Mutating a minibinder against a DUF86 domain-containing protein

The target was a DUF86 domain-containing protein from Polyangia, or possibly one domain of it.

Target sequence: MTQEQLWSKLDVLKANLDKLARVPAGSLEEFTGDFRNVASTLYLLQTSIQALIDLGSVIVASRALPTPRTSHDVFARLEEAELLPPGTAARFSPIVGFRNRVVHLYDRIDERRVYEILTVHRQDLAELADLLLAALEQPES

Starting binder: QSKKEKKKKKIIKAIKAFAEFMLEIFKEMIKNEENAENEDEPPMTPEERANLMIITFALFLKHIKKILKQ

The predicted pose of the binder on its target:
């Protein structure tokens, strides 16, 4: 993936996070009252979290860091290299776990958990995007 | 109006909403493919389309089951 492709993915990610902010979610009843709210949120979360993992993986490779064994390890490698603040990998580990479950458990979707991620943790995704952007812009030393 | 008729109206409304939403997804897919060569915005990948369709269908069925159990 080229540098230009990375920046294009960041722009799409930011657009997806903006779309998540516009999903009707003033209450759990409003959110779950239209299955399209939940479907759109799951789709946008899944694609946004995968994009964050992909961006992190490209940075790991471009800095010749040790190859991650799991999606969680991606952010750990960046943190160990001081490209992400201390505690970042642990902070975002639950979001990676959520994405893995969503892909494989369509008939067991917990709509209350989705609502919680949308309303409480959406800013965490935006912050991780900004941290990865800052890591991309750091000069190699 | 009986409880069965109220449930039937809710199910018909849900089917209409599902069909309209799926039509919007399909129209966006066609628009993106027609414009892919002429725009910078990347189209939805086949995997992304499949995931959205599967997720939407699963949630629609869950909604129908909820109506039937009321």
């Amino acid at each position: 993936m080229t540098q230009e492709q990375l920046w294009s993915k960041l722009d799409v990610l930011k657009a997806n996070l903006d779309k998540l902010a516009r999903v009707p979610a003033g209450s759990l009843e409003e959110f779950t009252g239209d299955f399209r709210n939940v479907a759109s949120t799951l789709y946008l979360l899944q694609t946004s979290i995968q994009a964050l993992i992909d961006l992190g993986s490209v940075i790991v490779a471009s800095r010749a860091l040790p190859t991650p064994r799991t999606s969680h390890d991606v952010f750990a490698r960046l943190e160990e290299a001081e490209l992400l603040p201390p505690g970042t990998a642990a902070r975002f580990s639950p979001i990676v776990g959520f994405r893995n479950r969503v892909v494989h458990l369509y008939d067991r979707i917990d709509e209350r958990r989705v609502y919680e991620i949308l309303t409480v943790h959406r800013q965490d995704l935006a912050e991780l995007a900004d941290l990865l952007l800052a890591a991309l812009e750091q000069p190699e030393s | 109006q009986s409880k069965k008729e109220k449930k039937k109206k809710k199910i018909i409304k849900a089917i209409k909403a599902f069909a309209e939403f799926m039509l919007e997804i399909f129209k966006e897919m066609i628009k993106n493919e027609e414009n892919a060569e002429n725009e910078d915005e990347p189209p939805m990948t086949p995997e992304e389309r499949a995931n959205l369709m599967i997720i939407t269908f699963a949630l629609f069925l869950k909604h129908i089951k909820k109506i039937l159990k009321q």

All structures and all rises or falls in binding were predicted by computation, and none was checked by experiment.

Step 1 made the mutation I25L in the binder's first helix, and computed binding went up. Isoleucine had made no consistent contact with the target, whereas leucine rested against target Y43. The two side chains are the same size, but leucine branches farther from the backbone, which probably helped it reach the aromatic ring and also tends to suit a helix. Elsewhere, binder E48 came to touch target V103, while binder E41 moved near the like charge of target D54. This design became the parent, the one on which further mutations were made.

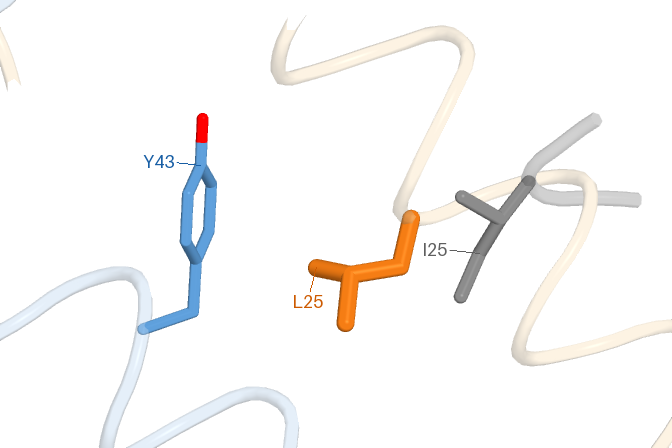
I25L beside target Y43, with the old side chain in gray, the new one in orange and the target's residues in blue. The close-ups each come from a single predicted structure, whose polar contacts are dashed; only those that persist from model to model count as bonds in the text.

In step 2, F21Y in the first helix lowered computed binding. The phenylalanine had lain against target R36, A39 and S40, and tyrosine kept those contacts while adding a hydrogen bond to the backbone of S40. A hydroxyl must shed water to enter an interface, and the new bond may not have repaid that cost. Binder L52 also gained a contact with target Q46, but the parent kept F21.

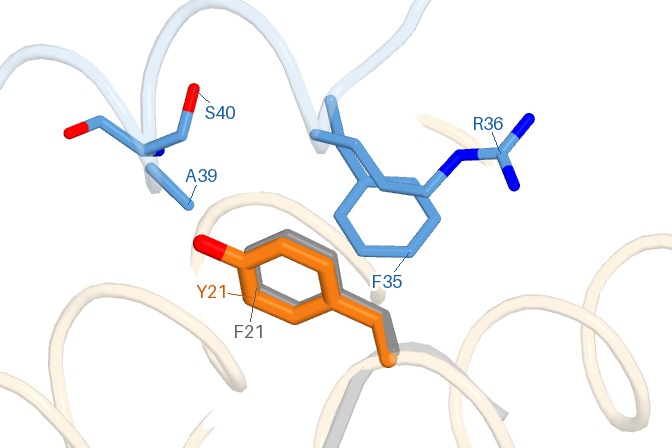
F21Y with target F35, R36, A39 and S40.

Step 3 tried F21E at the same position, and computed binding fell steeply. Where the phenylalanine had covered target R36, A39 and S40, the glutamate variant could not be placed reliably on the target, so it offered no new contacts to interpret. An acid near an arginine can look attractive, but together with the tyrosine result this suggested that the site favored a wholly nonpolar ring. The mutation was dropped.

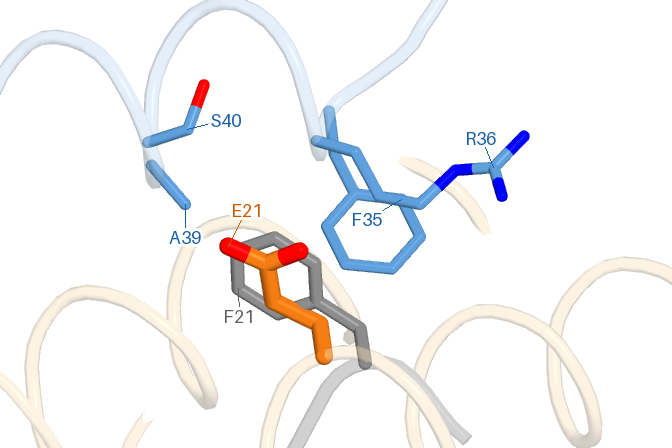
F21E with target F35, R36, A39 and S40.

With E48Y in the binder's second helix, step 4 sent computed binding down. The glutamate had formed a salt bridge with target R99 and leaned on target V103. Tyrosine still touched V103 and also reached target Q46, but it had no charge to offer the arginine. The extra packing was apparently a poor trade for the salt bridge, and E48 stayed.

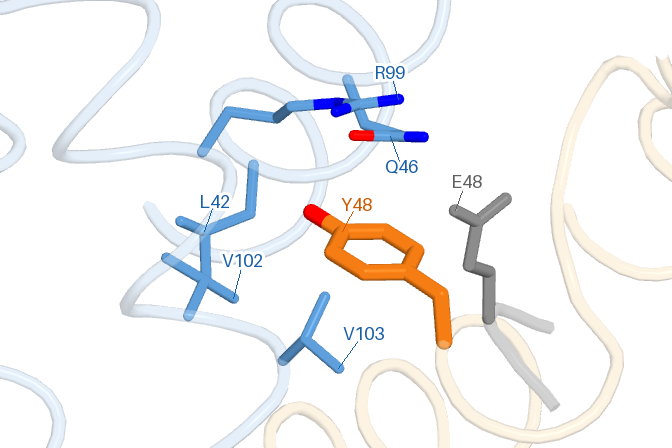
E48Y among target L42, Q46, R99, V102 and V103.

Step 5 introduced E28W in the first helix, and computed binding decreased. Glutamate had rested on target Y43, while tryptophan found no lasting contact with the target. A large side chain helps only if it has a surface to settle on, and this one may have been left facing solvent. The parent was unchanged.

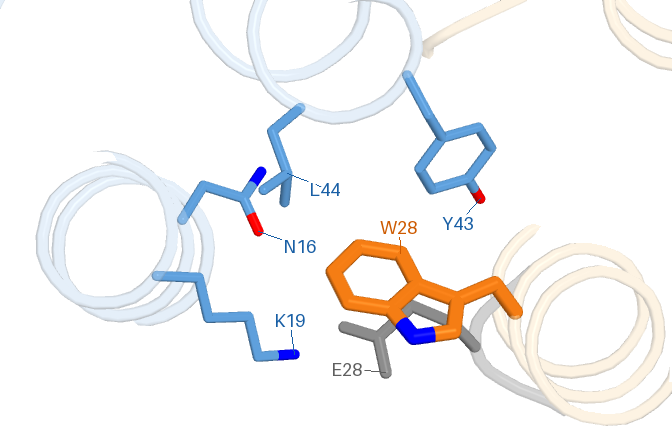
E28W near target N16, K19, Y43 and L44.

Step 6, I55V in the second helix, left computed binding about level. Isoleucine had touched target I109, and the smaller valine touched both Y106 and I109, although binder L59 lost its contact with target E111. This hydrophobic patch seemed to accept either branched side chain. With no clear gain, the parent retained I55.

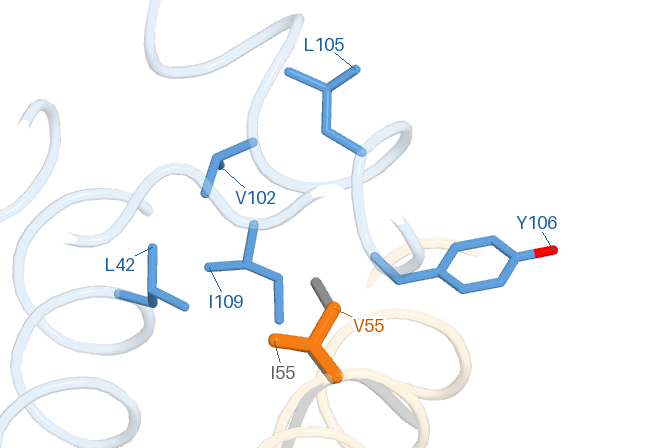
I55V with target L42, V102, L105, Y106 and I109.

Step 7 returned to the first helix with E28I, which brought computed binding down. Isoleucine lay against target Y43 just as glutamate had, so the contacts did not explain the loss. Since tryptophan had also fared poorly, binder position 28 may have preferred a flexible, polar side chain to a hydrophobic one. The glutamate was kept.

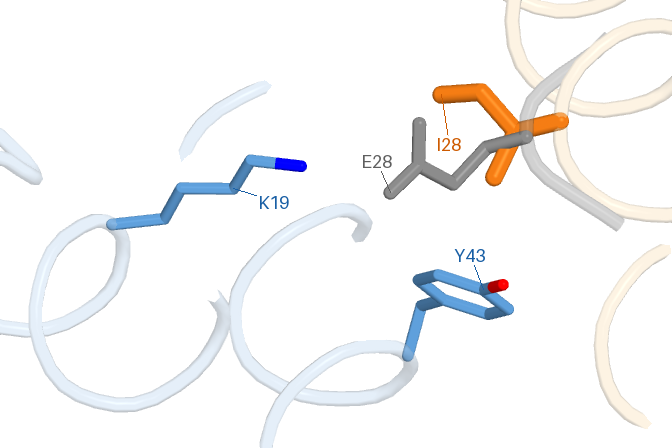
E28I beside target K19 and Y43.

After A17K in the first helix, at step 8, computed binding stayed much the same. Alanine had sat against target R36. Lysine preserved that contact but brought its own positive charge close to the arginine. Like charges repel, yet a long, mobile side chain can keep its tip in water, which may have softened the penalty. The mutation was not carried forward.

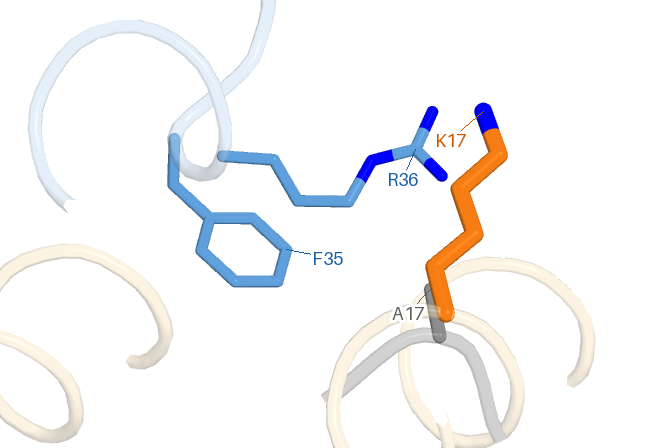
A17K next to target F35 and R36.

Step 9 placed E47F in the second helix, with no appreciable change in computed binding. The glutamate had had no regular partner on the target in this parent, and phenylalanine reached target V103. A ring against a valine is a reasonable hydrophobic pairing, but perhaps too little of the ring was buried to matter. The parent kept E47.

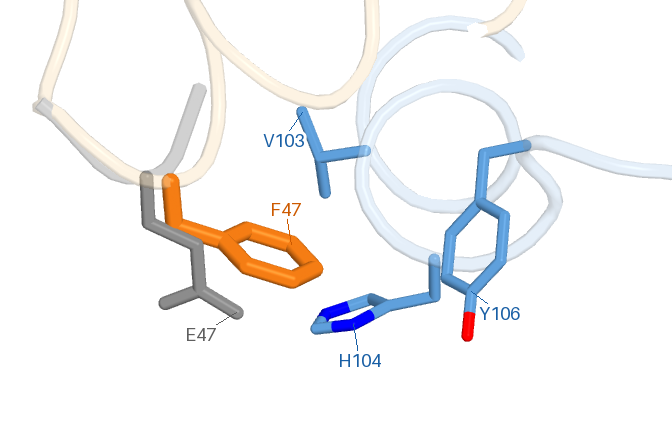
E47F with target V103, H104 and Y106.

In step 10 the second helix received L59R, and computed binding dropped. Leucine had fitted against target V38, A39 and E111. Arginine gave up V38 and A39, touched target F35 and formed a salt bridge with E111, while binder K62 lost its own bridge to that same glutamate. Binder T56 also gained a contact with target F35. In effect one salt bridge replaced another, and the likely cost was the loss of leucine's nonpolar fit. L59 remained in the parent.

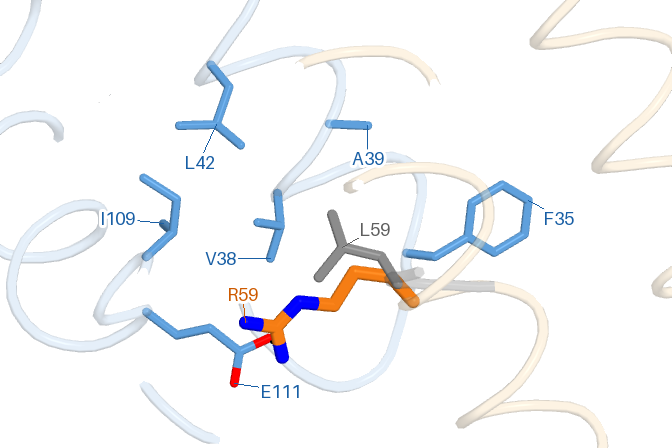
L59R among target F35, V38, A39, L42, I109 and E111.

Step 11 made H63Q, farther along the second helix, and computed binding rose. Histidine had only grazed target G33, whereas glutamine formed a hydrogen bond to the backbone of target F35. Its amide sits on a more flexible arm than the histidine ring does, which plausibly let it find the geometry that a fixed backbone partner demands. Binder T56 also came to rest on target F35, though that contact had appeared with L59R too and was evidently no guarantee of a gain. The parent now carried I25L+H63Q.

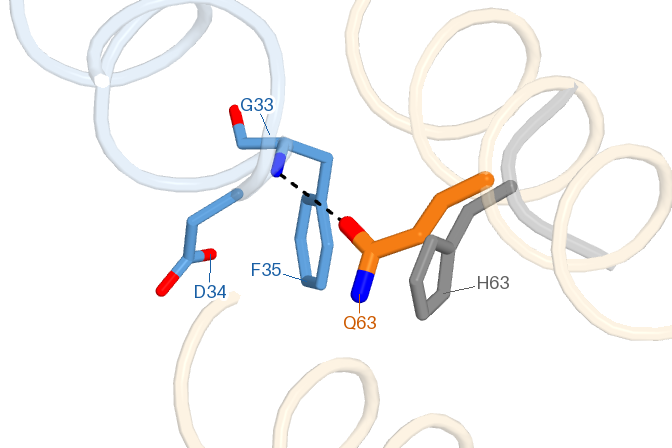
H63Q alongside target G33, D34 and F35.

Step 12 moved to the loop between the binder's helices with N38L, and computed binding held steady. Both asparagine and leucine made a backbone hydrogen bond to target Q5. A bond made through the main chain can survive a change of side chain, which probably explained why a polar and a nonpolar residue performed alike. The leucine was not adopted.

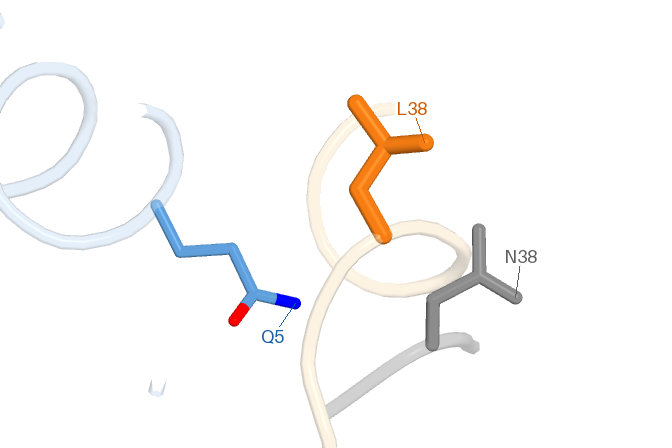
N38L beside target Q5.

L59T, in the second helix, reduced computed binding in step 13. In this parent leucine had touched target V38, A39, I109 and E111, but threonine reached only F35 and V38. Binder I55 picked up target L42, while the salt bridge between binder E48 and target R99 disappeared. With both a long, charged residue and a short, polar one doing worse, the site appeared to favor leucine's size and hydrophobicity, although the lost bridge may also have contributed. The parent again kept L59.

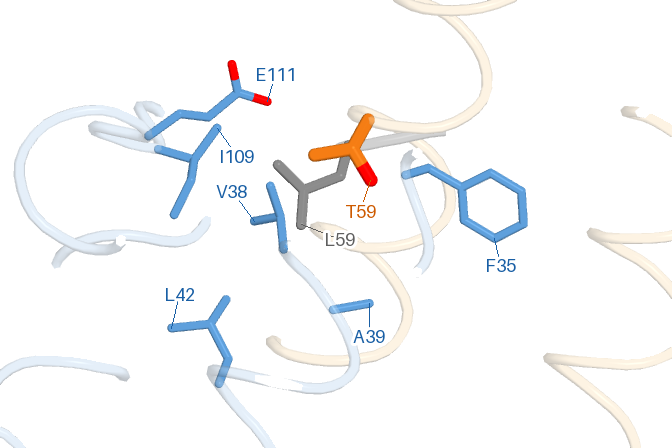
L59T among target F35, V38, A39, L42, I109 and E111.

Step 14 put N38G in the loop, and computed binding went up. The backbone hydrogen bond from asparagine to target Q5 gave way to a glancing touch, and binder E39 came near the like charge of target D54. Neither change accounted for the improvement. Glycine can adopt backbone angles that are strained for most other residues, so it may have let the loop or its flanking helices settle in a way that leucine had not. The parent became I25L+N38G+H63Q.

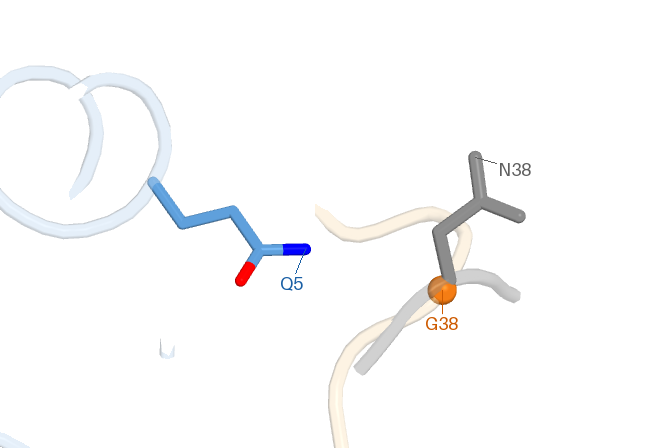
N38G beside target Q5.

Step 15 tested K66R in the second helix, and computed binding was essentially unchanged. Lysine had made no persistent contact, while arginine formed a hydrogen bond to the backbone of target T32. Near the edge of an interface such a bond competes with water and restrains a flexible side chain, so its net value may have been small. K66 was retained.

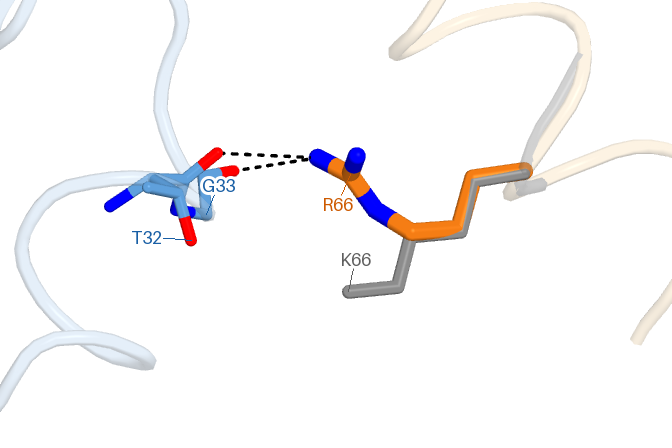
K66R near target T32 and G33.

In step 16, I54W in the second helix moved computed binding neither clearly up nor clearly down. Isoleucine had just brushed target Y106, and tryptophan lay more fully against it. As with E47F, adding an aromatic contact along this stretch of the target brought no evident benefit, possibly because much of the ring stayed exposed. The parent kept I54.

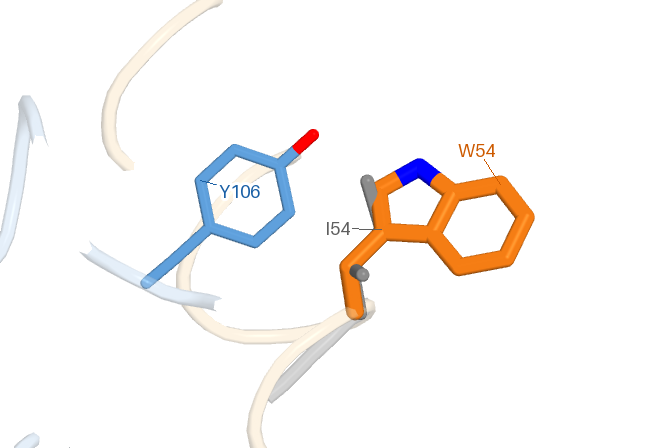
I54W next to target Y106.

Step 17 made E28Q in the first helix, and computed binding remained about the same. In this parent the glutamate had formed a salt bridge with target K19 as well as resting on target Y43. Glutamine kept the tyrosine contact without the bridge, and binder E48 gained a hydrogen bond to target Q46. Set beside the losses with tryptophan and isoleucine on an earlier parent, this suggested that shape and polarity mattered more here than charge. E28 stayed.

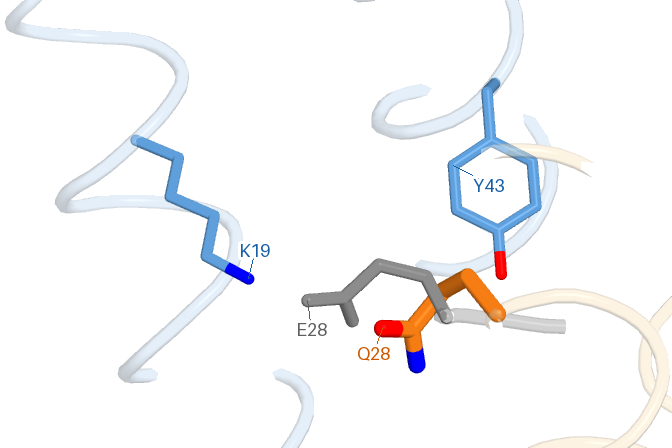
E28Q beside target K19 and Y43.

The best design overall was I25L+N38G+H63Q. Its computed binding was far above that of the starting binder, and its interface was predicted with confidence.

Final binder: QSKKEKKKKKIIKAIKAFAEFMLELFKEMIKNEENAEGEDEPPMTPEERANLMIITFALFLKQIKKILKQ

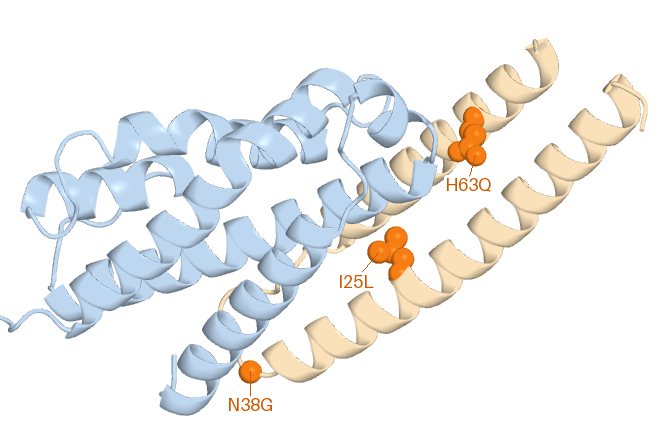
The whole final complex, with the target in pale blue, the binder in pale orange and the changes I25L, N38G and H63Q as orange spheres.

Taken together, the predictions favored a binder that covered the target's helical surface from F35 to Y43 with nonpolar side chains. Binder A17, F18, F21, T56 and F60 gathered around target F35, while binder L25, M29, M44 and L52 met target Y43. Among the residues tried, the preferred ones were phenylalanine at binder position 21, leucine at 25, and leucine at 59 against target V38 and A39. Either isoleucine or valine served at binder position 55, facing target Y106 and I109.

Around that core, the predictions favored glutamate at binder position 48 to pair with target R99, glutamine at 63 to bond with the backbone of target F35, glutamate or glutamine at 28, and glycine at loop position 38. The modelled interface also included salt bridges from binder E39 and K62 to target K9 and E111, respectively, and a hydrogen bond from binder N51 to the backbone of target V103, though no mutation tested those positions.

Extra contacts from binder positions 47, 54 and 66 did little for computed binding. The changes that the predictions argued against were a hydroxyl or an acid at binder position 21, a charged or small polar residue at 59, a bulky or branched hydrophobic residue at 28, and giving up the salt bridge at 48 for an aromatic ring.